# A nanobody against a metallo-beta-lactamase domain-containing protein

Target protein: MKVKHYFTGPYEVNAYIVYDETKSAYIVDPGGYKPELNSFIVENELNLEYIVLTHGHGDHIGGVEQLKDLYPQVKVVAHRNEKEMLESPYQNTSIEIYGRPITITADIWVEDGQELKCGDMTMHFIYTPGHTKGGMCILCGNILFSGDTLFQMSIGRTDFYGGDFDELINSIKTKLFVLPDDTIVCPGHMGETTILAEKRYNPFVRI

Starting nanobody: QVQLQESGGGLVQAGGSLRLSCAASGNTRILYVMGWYRQAPGKEREFVAAITRNGHTAYADSVKGRFTISRDNAKNTVYLQMNSLKPEDTAVYYCASGDSGYWGQGTQVTVSS

Modelled complex:
């Protein structure tokens, strides 16, 4: 399994292309379209099967429409509890970010603990509400795509619609800090970390 | 881009008090978590206190009950009230948006016995 990273969209969301030796691939949180991202898919002969959304904020979804135009077979994946936000331009803040409404309907609505295969890779979906009502993380191999649930030395903000600080802390403690210590965390913004590092040093989530 | 500017450091006797301030300027909308870290000579930088924009706080065990973090969102300023200071509190104190990667230049706090 290999991961390719791009900063995408106006808020530089970390988009992750995840692929294996079968050439099957999925993308996590395409915050916007980048020609370099598409060139990577084409040059490596990747079969883009899924667009996987950790949550529905507009800065994480800004590239979905264009990628669907380029790859009409691609399936959009989101947690079932994120449907309201994805389908509400006010709640997802797309009007504020882009000056126009964006709505996304997933092709596959997943639940906590559900799995989805992509080539020889298995995505494990972990429901982690608190940043949004339907936020989730994706565990694949030893890598956790945490979206805006857990950051290096921080947590997702909870002052937007559907945000709940106590719920987010509980999600991190009970769902993420139970993962293996050497699990690599690839967040929606900024740099990577590990479960061990955050268990030891995160100021808001103390064991 | 964000800039962080600390103030309020200095020399104080043990048992005394200081109040540190951190003024933020630039694109401050991205500053959800603000906090204070400190580094004594020959030691690693350590967490002191943090506060979210909506008022949730966290403290290192070594400062609980003595230090209070607060925030004025209208002024984009974070404060650290340090009471009952000990010689072990001597360090350079840094304001940080730890989740956004911005750091101030630091302000020296020296607590004499």
């Amino acid at each position: 399994m290999k991961v390719k990273h791009y900063f995408t969209g106006p808020y530089e969301v970390n988009a992750y292309i995840v692929y294996d030796e079968t050439k099957s691939a999925y993308i996590v949180d395409p915050g916007g379209y980048k020609p370099e991202l598409n060139s990577f898919i084409v040059e490596n002969e990747l079969n883009l099967e899924y667009i996987v959304l950790t949550h529905g904020h507009g800065d994480h979804i800004g590239g979905v429409e264009q990628l669907k135009d380029l790859y009409p077979q691609v399936k959009v994946v989101a947690h079932r509890n994120e449907k309201e936000m994805l389908e509400s331009p006010y709640q997802n803040t797309s009007i504020e970010i882009y000056g126009r409404p964006i709505t996304i309907t997933a092709d596959i609505w997943v639940e906590d603990g559900q799995e989805l295969k992509c080539g020889d890779m298995t995505m494990h979906f972990i429901y982690t509400p608190g940043h949004t009502k339907g936020g989730m993380c994706i565990l694949c191999g030893n890598i956790l795509f945490s979206g805006d649930t857990l950051f290096q030395m921080s947590i997702g903000r909870t002052d937007f619609y559907g945000g709940d600080f106590d719920e987010l802390i509980n999600s991190i403690k009970t769902k993420l800090f139970v993962l293996p210590d050497d699990t690599i965390v690839c967040p929606g913004h900024m740099g990577e970390t590990t479960i061990l590092a955050e268990k030891r040093y995160n100021p808001f989530v103390r064991i | 881009q964000v800039q962080l500017q600390e103030s309020g450091g200095g020399l104080v006797q043990a048992g005394g008090s200081l109040r540190l301030s951190c003024a933020a300027s630039g694109n401050t909308r991205i500053l959800y978590v603000m906090g204070w870290y400190r580094q004594a000579p020959g030691k690693e930088r350590e967490f002191v206190a943090a506060i979210t924009r909506n008022g949730h706080t966290a403290y290192a065990d070594s400062v609980k009950g003595r230090f209070t973090i607060s925030r004025d969102n209208a002024k984009n300023t974070v404060y650290l009230q340090m009471n009952s200071l000990k010689p072990e509190d001597t360090a350079v104190y840094y304001c940080a948006s730890g989740d956004s990667g911005y750091w101030g230049q630091g302000t020296q706090v020296t607590v004499s016995s």

The site is mostly loops. The binder's CDR1 meets target residues Arg157 to Asp159, its CDR2 lies over Pro203, Phe204 and the helical Phe165, and its framework touches Met153 and Pro203. Numbering is sequential along each chain, not by an antibody scheme.

All structures and binding outcomes here are computed; none is measured. Each round alters the parent, the best design so far, and is compared with it. Changed residues always belong to the binder.

## CDR1 and CDR2 along the target's loops

Problem: Round 1 puts arginine in place of Asn54, which touches target Asp159, and leucine in place of His56, which touches target Phe165. Is this deleterious to binding?

Solution: Yes, it is predicted to be severely deleterious. No reliable complex emerges, so pairings that sound attractive, arginine with aspartate and leucine with phenylalanine, cannot be examined.

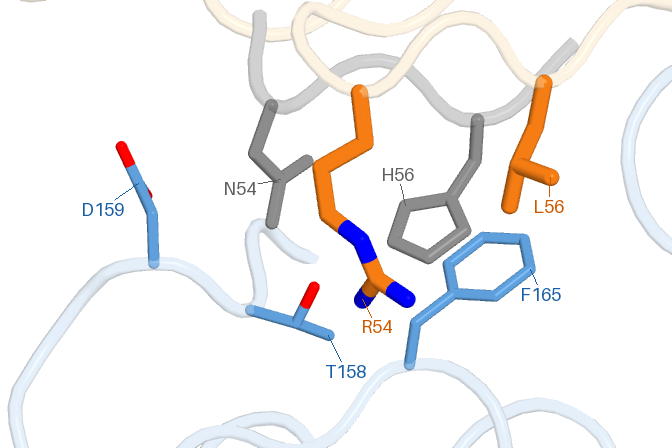
Arg54 and Leu56 with target Thr158, Asp159 and Phe165, showing old side chains gray, new ones orange and target residues blue. These views use one predicted model apiece and draw its polar contacts as dashes; only those that persist from model to model count as bonds in the text.

Problem: Round 2 puts isoleucine in place of Thr52, which rests on target Phe204, and glutamate in place of Arg53, near the like-charged target Arg157. Does this impair binding?

Solution: Yes, predicted binding is greatly impaired. The binder's placement becomes uncertain, and reversing the charge brings no evident rescue.

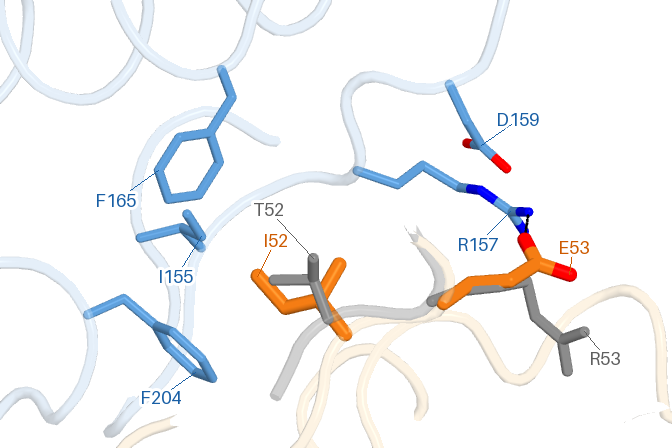
Ile52 and Glu53 with target Arg157, Asp159 and Phe204.

Problem: Round 3 puts phenylalanine in place of Arg29, whose backbone hydrogen-bonds to target Arg157, and aspartate in place of Asn54, against target Asp159. Is this variant a stronger binder?

Solution: Yes, it is predicted to be stronger and becomes the parent. Phe29 keeps the backbone bond and adds contact with target Phe160, while Asp54 still touches Asp159. Aromatic packing and less positive charge near Arg157 may both help.

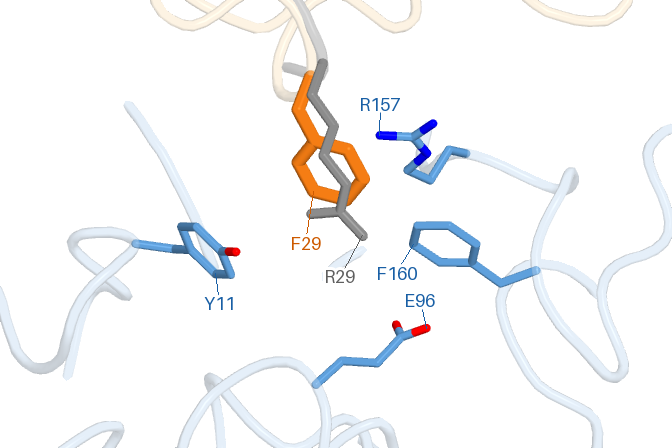
Phe29 in place of arginine, with target Arg157 and Phe160.

Problem: Round 4 puts alanine in place of Val33, asparagine in place of His56 and asparagine in place of Ser100. The originals touch target Phe204, Phe165 and, faintly, Met190, respectively. Is this deleterious?

Solution: Yes, it is deleterious in the model. The same contacts persist, but the smaller Ala33 and Asn56 may cover the aromatic rings less fully.

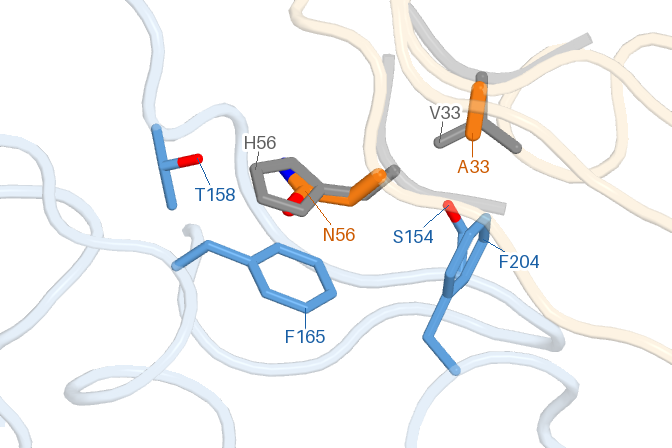
Ala33 and Asn56 with target Phe165 and Phe204.

Problem: Round 5 puts aspartate in place of Tyr32, which lies against target Arg157 and Asp159 and hydrogen-bonds to Thr158. It also puts threonine in place of Ile51, which grazes target Phe204. Does this impair binding?

Solution: Yes, computed binding is impaired. Asp32 retains only the Arg157 contact, and Thr51 remains peripheral. Binder Val33, Phe47 and Ala50 gain contacts and Ala58 loses Pro203, but the missing tyrosine ring and hydrogen bonds probably matter more.

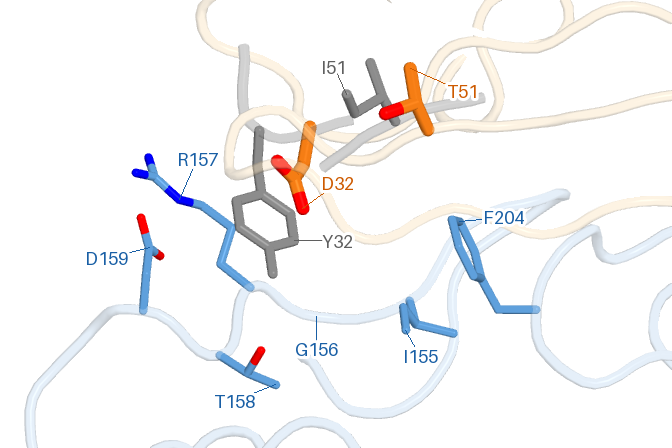
Asp32 and Thr51 with target Arg157, Thr158, Asp159 and Phe204.

Problem: Round 6 puts tryptophan in place of Ala50, against target Phe204, and tyrosine in place of Arg53, near target Arg157. Is this variant a stronger binder?

Solution: No, it is expected to be much weaker. The model finds no convincing fit, perhaps because tryptophan overfills the space beside Phe204.

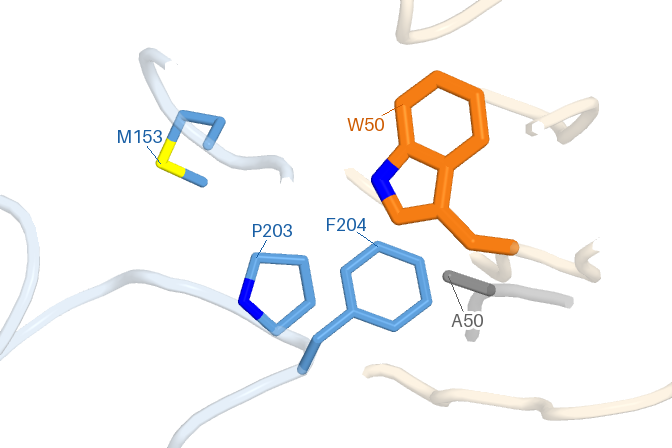
Trp50 in place of alanine, with target Met153, Pro203 and Phe204.

## CDR3 and the surface around Thr158

Problem: Round 7 puts isoleucine in place of Thr57, which skims target Phe204, and phenylalanine in place of Gly98, which skims target Gln152, Met153 and Ser154. Is this deleterious?

Solution: No, it is predicted to be advantageous, and both changes carry forward. Ile57 stays marginal, whereas Phe98 settles against target Met153 and Pro203, plausibly covering nonpolar surface that glycine leaves open.

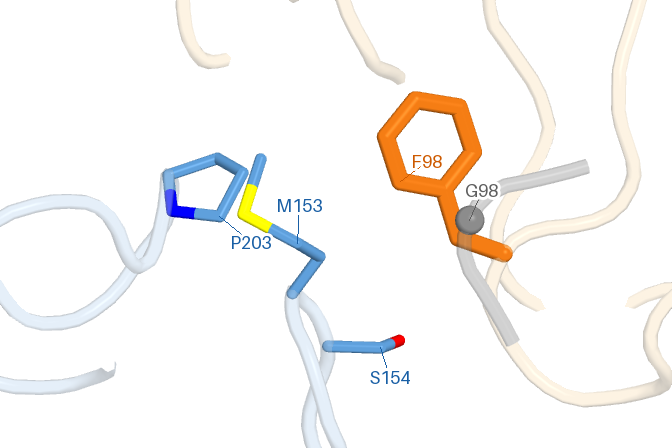
Phe98 in place of glycine, with target Met153, Ser154 and Pro203.

Problem: Round 8 puts leucine in place of Tyr32, which spans target Arg157 to Asp159, and serine in place of Thr52, against target Phe204. Does this impair binding?

Solution: Yes, modelled binding is badly impaired, with no dependable pose. Leucine lacks a hydrogen-bonding hydroxyl and serine lacks threonine's methyl group; either loss could contribute.

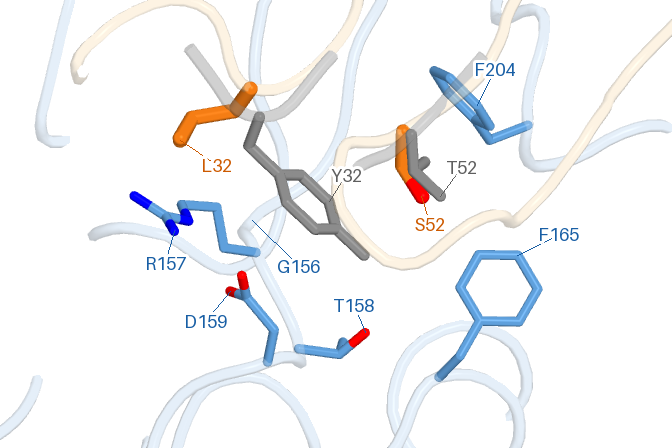
Leu32 and Ser52 with target Arg157, Thr158, Asp159 and Phe204.

Problem: Round 9 puts tryptophan in place of Thr52, beside target Phe204, and valine in place of Arg53, near target Arg157. Is this variant a stronger binder?

Solution: No, it is predicted to be far weaker, and its orientation is unresolved. Larger and smaller replacements alike have now fared poorly at 52, suggesting a close fit, though none is tested alone.

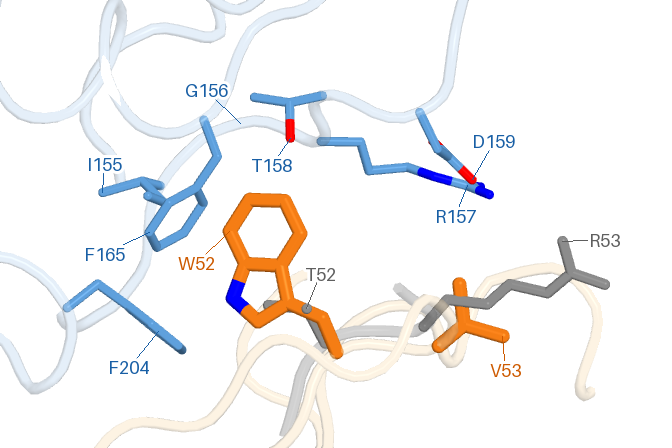
Trp52 and Val53 with target Arg157, Phe165 and Phe204.

Problem: Round 10 puts valine in place of Tyr32, hydrogen-bonded to target Thr158, and serine in place of Arg53, near target Arg157. Is this deleterious?

Solution: Yes, it is highly deleterious by prediction, leaving no trustworthy complex. Valine probably cannot replace tyrosine's reach and polarity. Arg53 may matter too, although its contacts do not explain why.

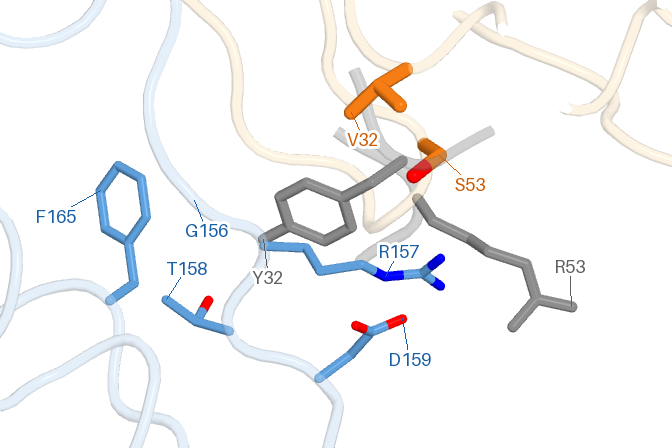
Val32 and Ser53 with target Arg157, Thr158 and Asp159.

Problem: Round 11 puts glutamate in place of Asp54, asparagine in place of His56 and leucine in place of Phe98. The originals touch target Asp159, Phe165, and Met153 with Pro203, respectively. Does this impair binding?

Solution: Yes, predicted binding is impaired. Glu54 hydrogen-bonds to target Thr158 but sits near the like-charged Asp159, and Asn56 keeps Phe165. Binder Tyr59 gains a backbone bond to target Arg206, while Leu98 and binder Tyr37 both lose their packing on Met153. Repulsion or thinner packing could be responsible.

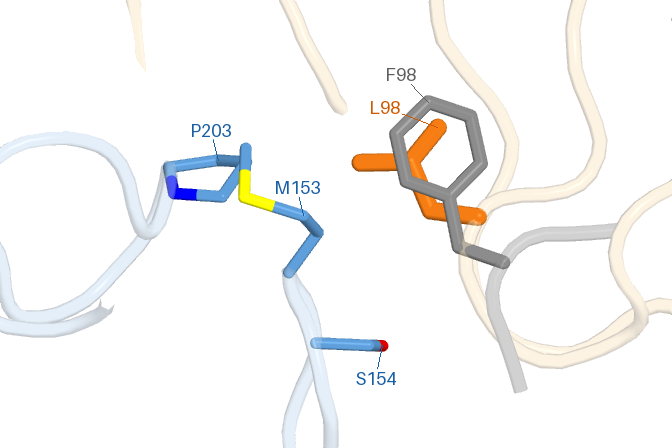
Leu98 in place of phenylalanine, with target Met153, Ser154 and Pro203.

## The CDR1 edge and the surface from Ser154 to Phe204

Problem: Round 12 puts tryptophan in place of Phe29, whose backbone bonds to target Arg157, and proline in place of Val33, against target Phe204. Is this variant a stronger binder?

Solution: No, it is computed to be much weaker. Both contacts survive and Trp29 adds target Tyr11, so contacts do not explain the drop. Proline may strain the backbone beside Tyr32.

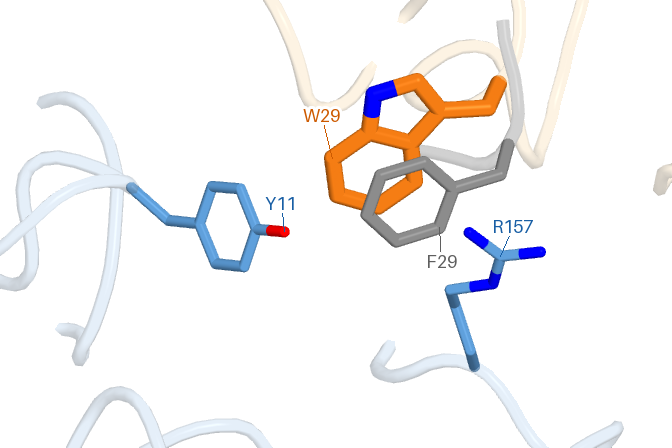
Trp29 in place of phenylalanine, with target Tyr11 and Arg157.

Problem: Round 13 puts alanine in place of Ile30, leucine in place of Phe98 and asparagine in place of Asp99. Ile30 brushes target Arg157, Phe98 rests on target Met153 and Pro203, and Asp99 brushes target Ser154 and Met190. Is this deleterious?

Solution: No, the model finds it advantageous, and it becomes the parent. Asn99 hydrogen-bonds to Ser154, Leu98 touches only lightly, and Ala30 makes no lasting contact. Binder Phe29 trades its backbone bond for packing on target Phe151 and His189, and Phe47 reaches target Arg206. Tyr32 loses a bond to Thr158, and Arg53 no longer crowds Arg157. The gain may come from this overall resettling, since Leu98 also appears in the unfavorable round 11.

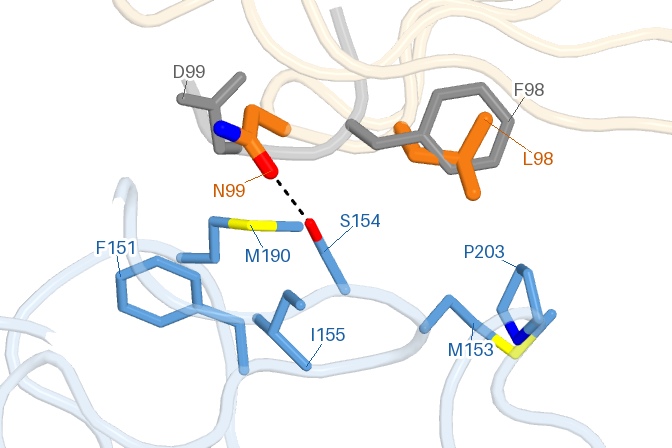
Leu98 and Asn99 with target Met153, Ser154, Met190 and Pro203.

Problem: Round 14 puts proline in place of Val33 and glycine in place of Thr52, both originally against target Phe204. Does this impair binding?

Solution: Yes, predicted binding falls sharply. Pro33 leaves Phe204 and Gly52 scarcely reaches it. Asn99 gains target Met190, but Phe29 loses Phe151 and His189, and Tyr32 loses Arg157. Loosening the hold on Phe204 seemingly unseats CDR1.

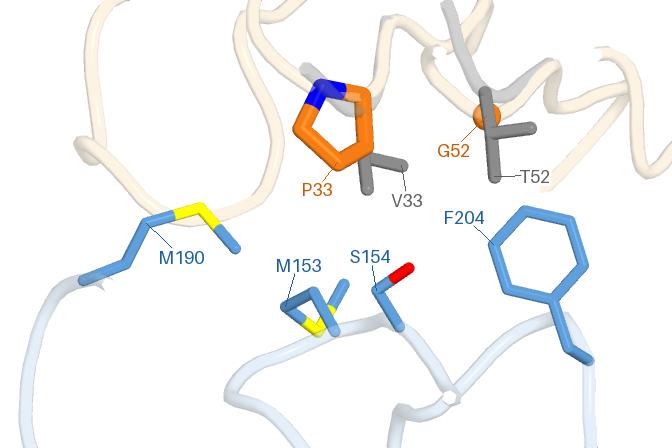
Pro33 and Gly52 with target Met153, Ser154 and Phe204, the old binder overlaid on the new pose.

Problem: Round 15 puts proline in place of Ala58, against target Pro203 and Phe204, and serine in place of Asn99, bonded to target Ser154. Is this variant a stronger binder?

Solution: No, it is predicted to be far weaker. Pro58 keeps its contacts, but Ser99 loses the hydrogen bond, and binder Phe29, Phe47 and Ala50 shed packing. Serine may be too short, or proline may distort CDR2.

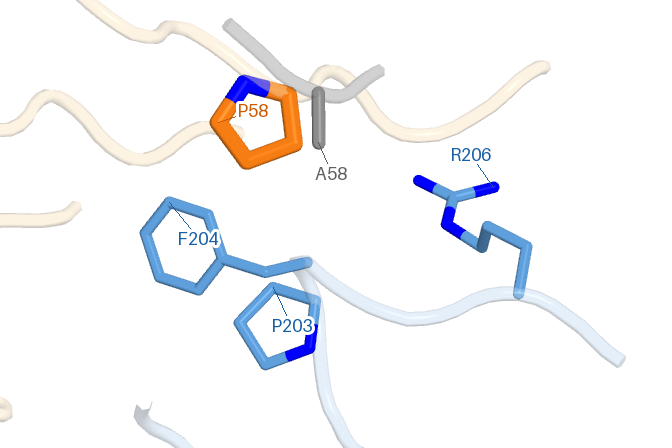
Pro58 in place of alanine, with target Pro203, Phe204 and Arg206.

Problem: Round 16 puts arginine in place of Phe29, aspartate in place of Tyr32 and glycine in place of Ala50. The originals contact target Phe151 and His189, Arg157 to Asp159, and Pro203 and Phe204, respectively. Is this deleterious?

Solution: Yes, it is strongly deleterious in the model. Arg29 finds no stable partner, Asp32 keeps only Arg157, and Gly50 hardly meets Phe204. The Asn99 bond and Phe47's contact with Arg206 also go. Small gains at Val33 and Asn99 apparently cannot offset so much lost packing.

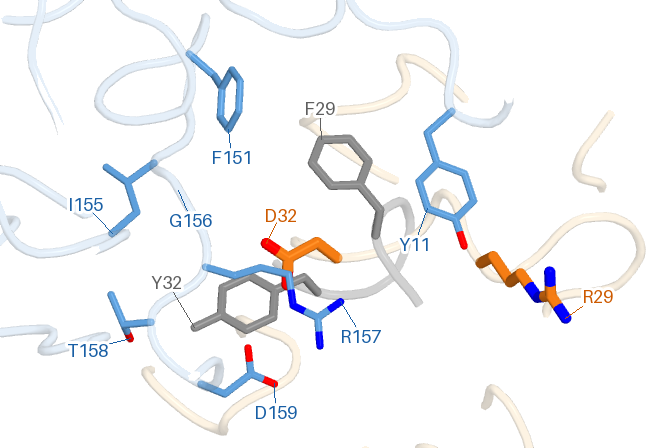
Arg29 and Asp32 with target Phe151, Arg157, Thr158 and Asp159.

## The whole interface

The best design comes from round 13 and carries Phe29, Ala30, Asp54, Ile57, Leu98 and Asn99. It is predicted to bind far better than the start, with a confidently modelled interface.

Final nanobody: QVQLQESGGGLVQAGGSLRLSCAASGNTFALYVMGWYRQAPGKEREFVAAITRDGHIAYADSVKGRFTISRDNAKNTVYLQMNSLKPEDTAVYYCASLNSGYWGQGTQVTVSS

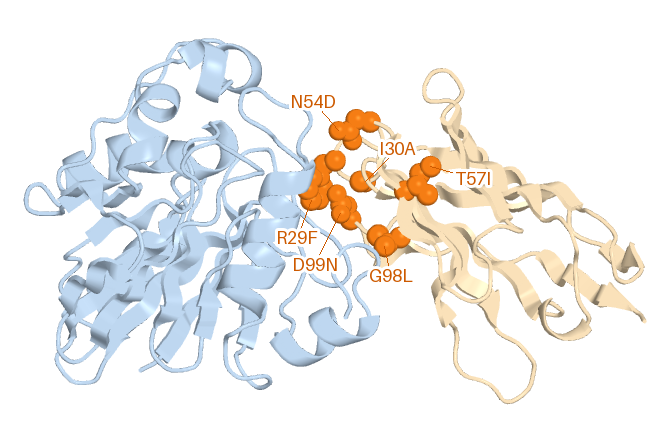
The final complex, target pale blue and binder pale orange, with side chains that differ from the start as orange spheres.

Because changes always come in groups, individual preferences are inferences. The predictions favor small side chains closely surrounding target Phe204: the binder's Val33, Ala50, Thr52 and Ala58. They also favor tyrosine at 32 along target Arg157 to Asp159, phenylalanine at 29 against Phe151 and His189, histidine at 56 against Phe165, and asparagine at 99 bonding to Ser154. Position 98 accepts a hydrophobic residue, while binder Tyr37, Phe47 and Tyr59 engage target Met153, Pro203 and Arg206.

The predictions argue against tryptophan or glycine at 50 and 52, proline at 33 and 58, and replacing Tyr32. They also discourage choosing by charge alone: every variant lacking Arg53 fares much worse, and the best design keeps Asp54 beside the target's Asp159.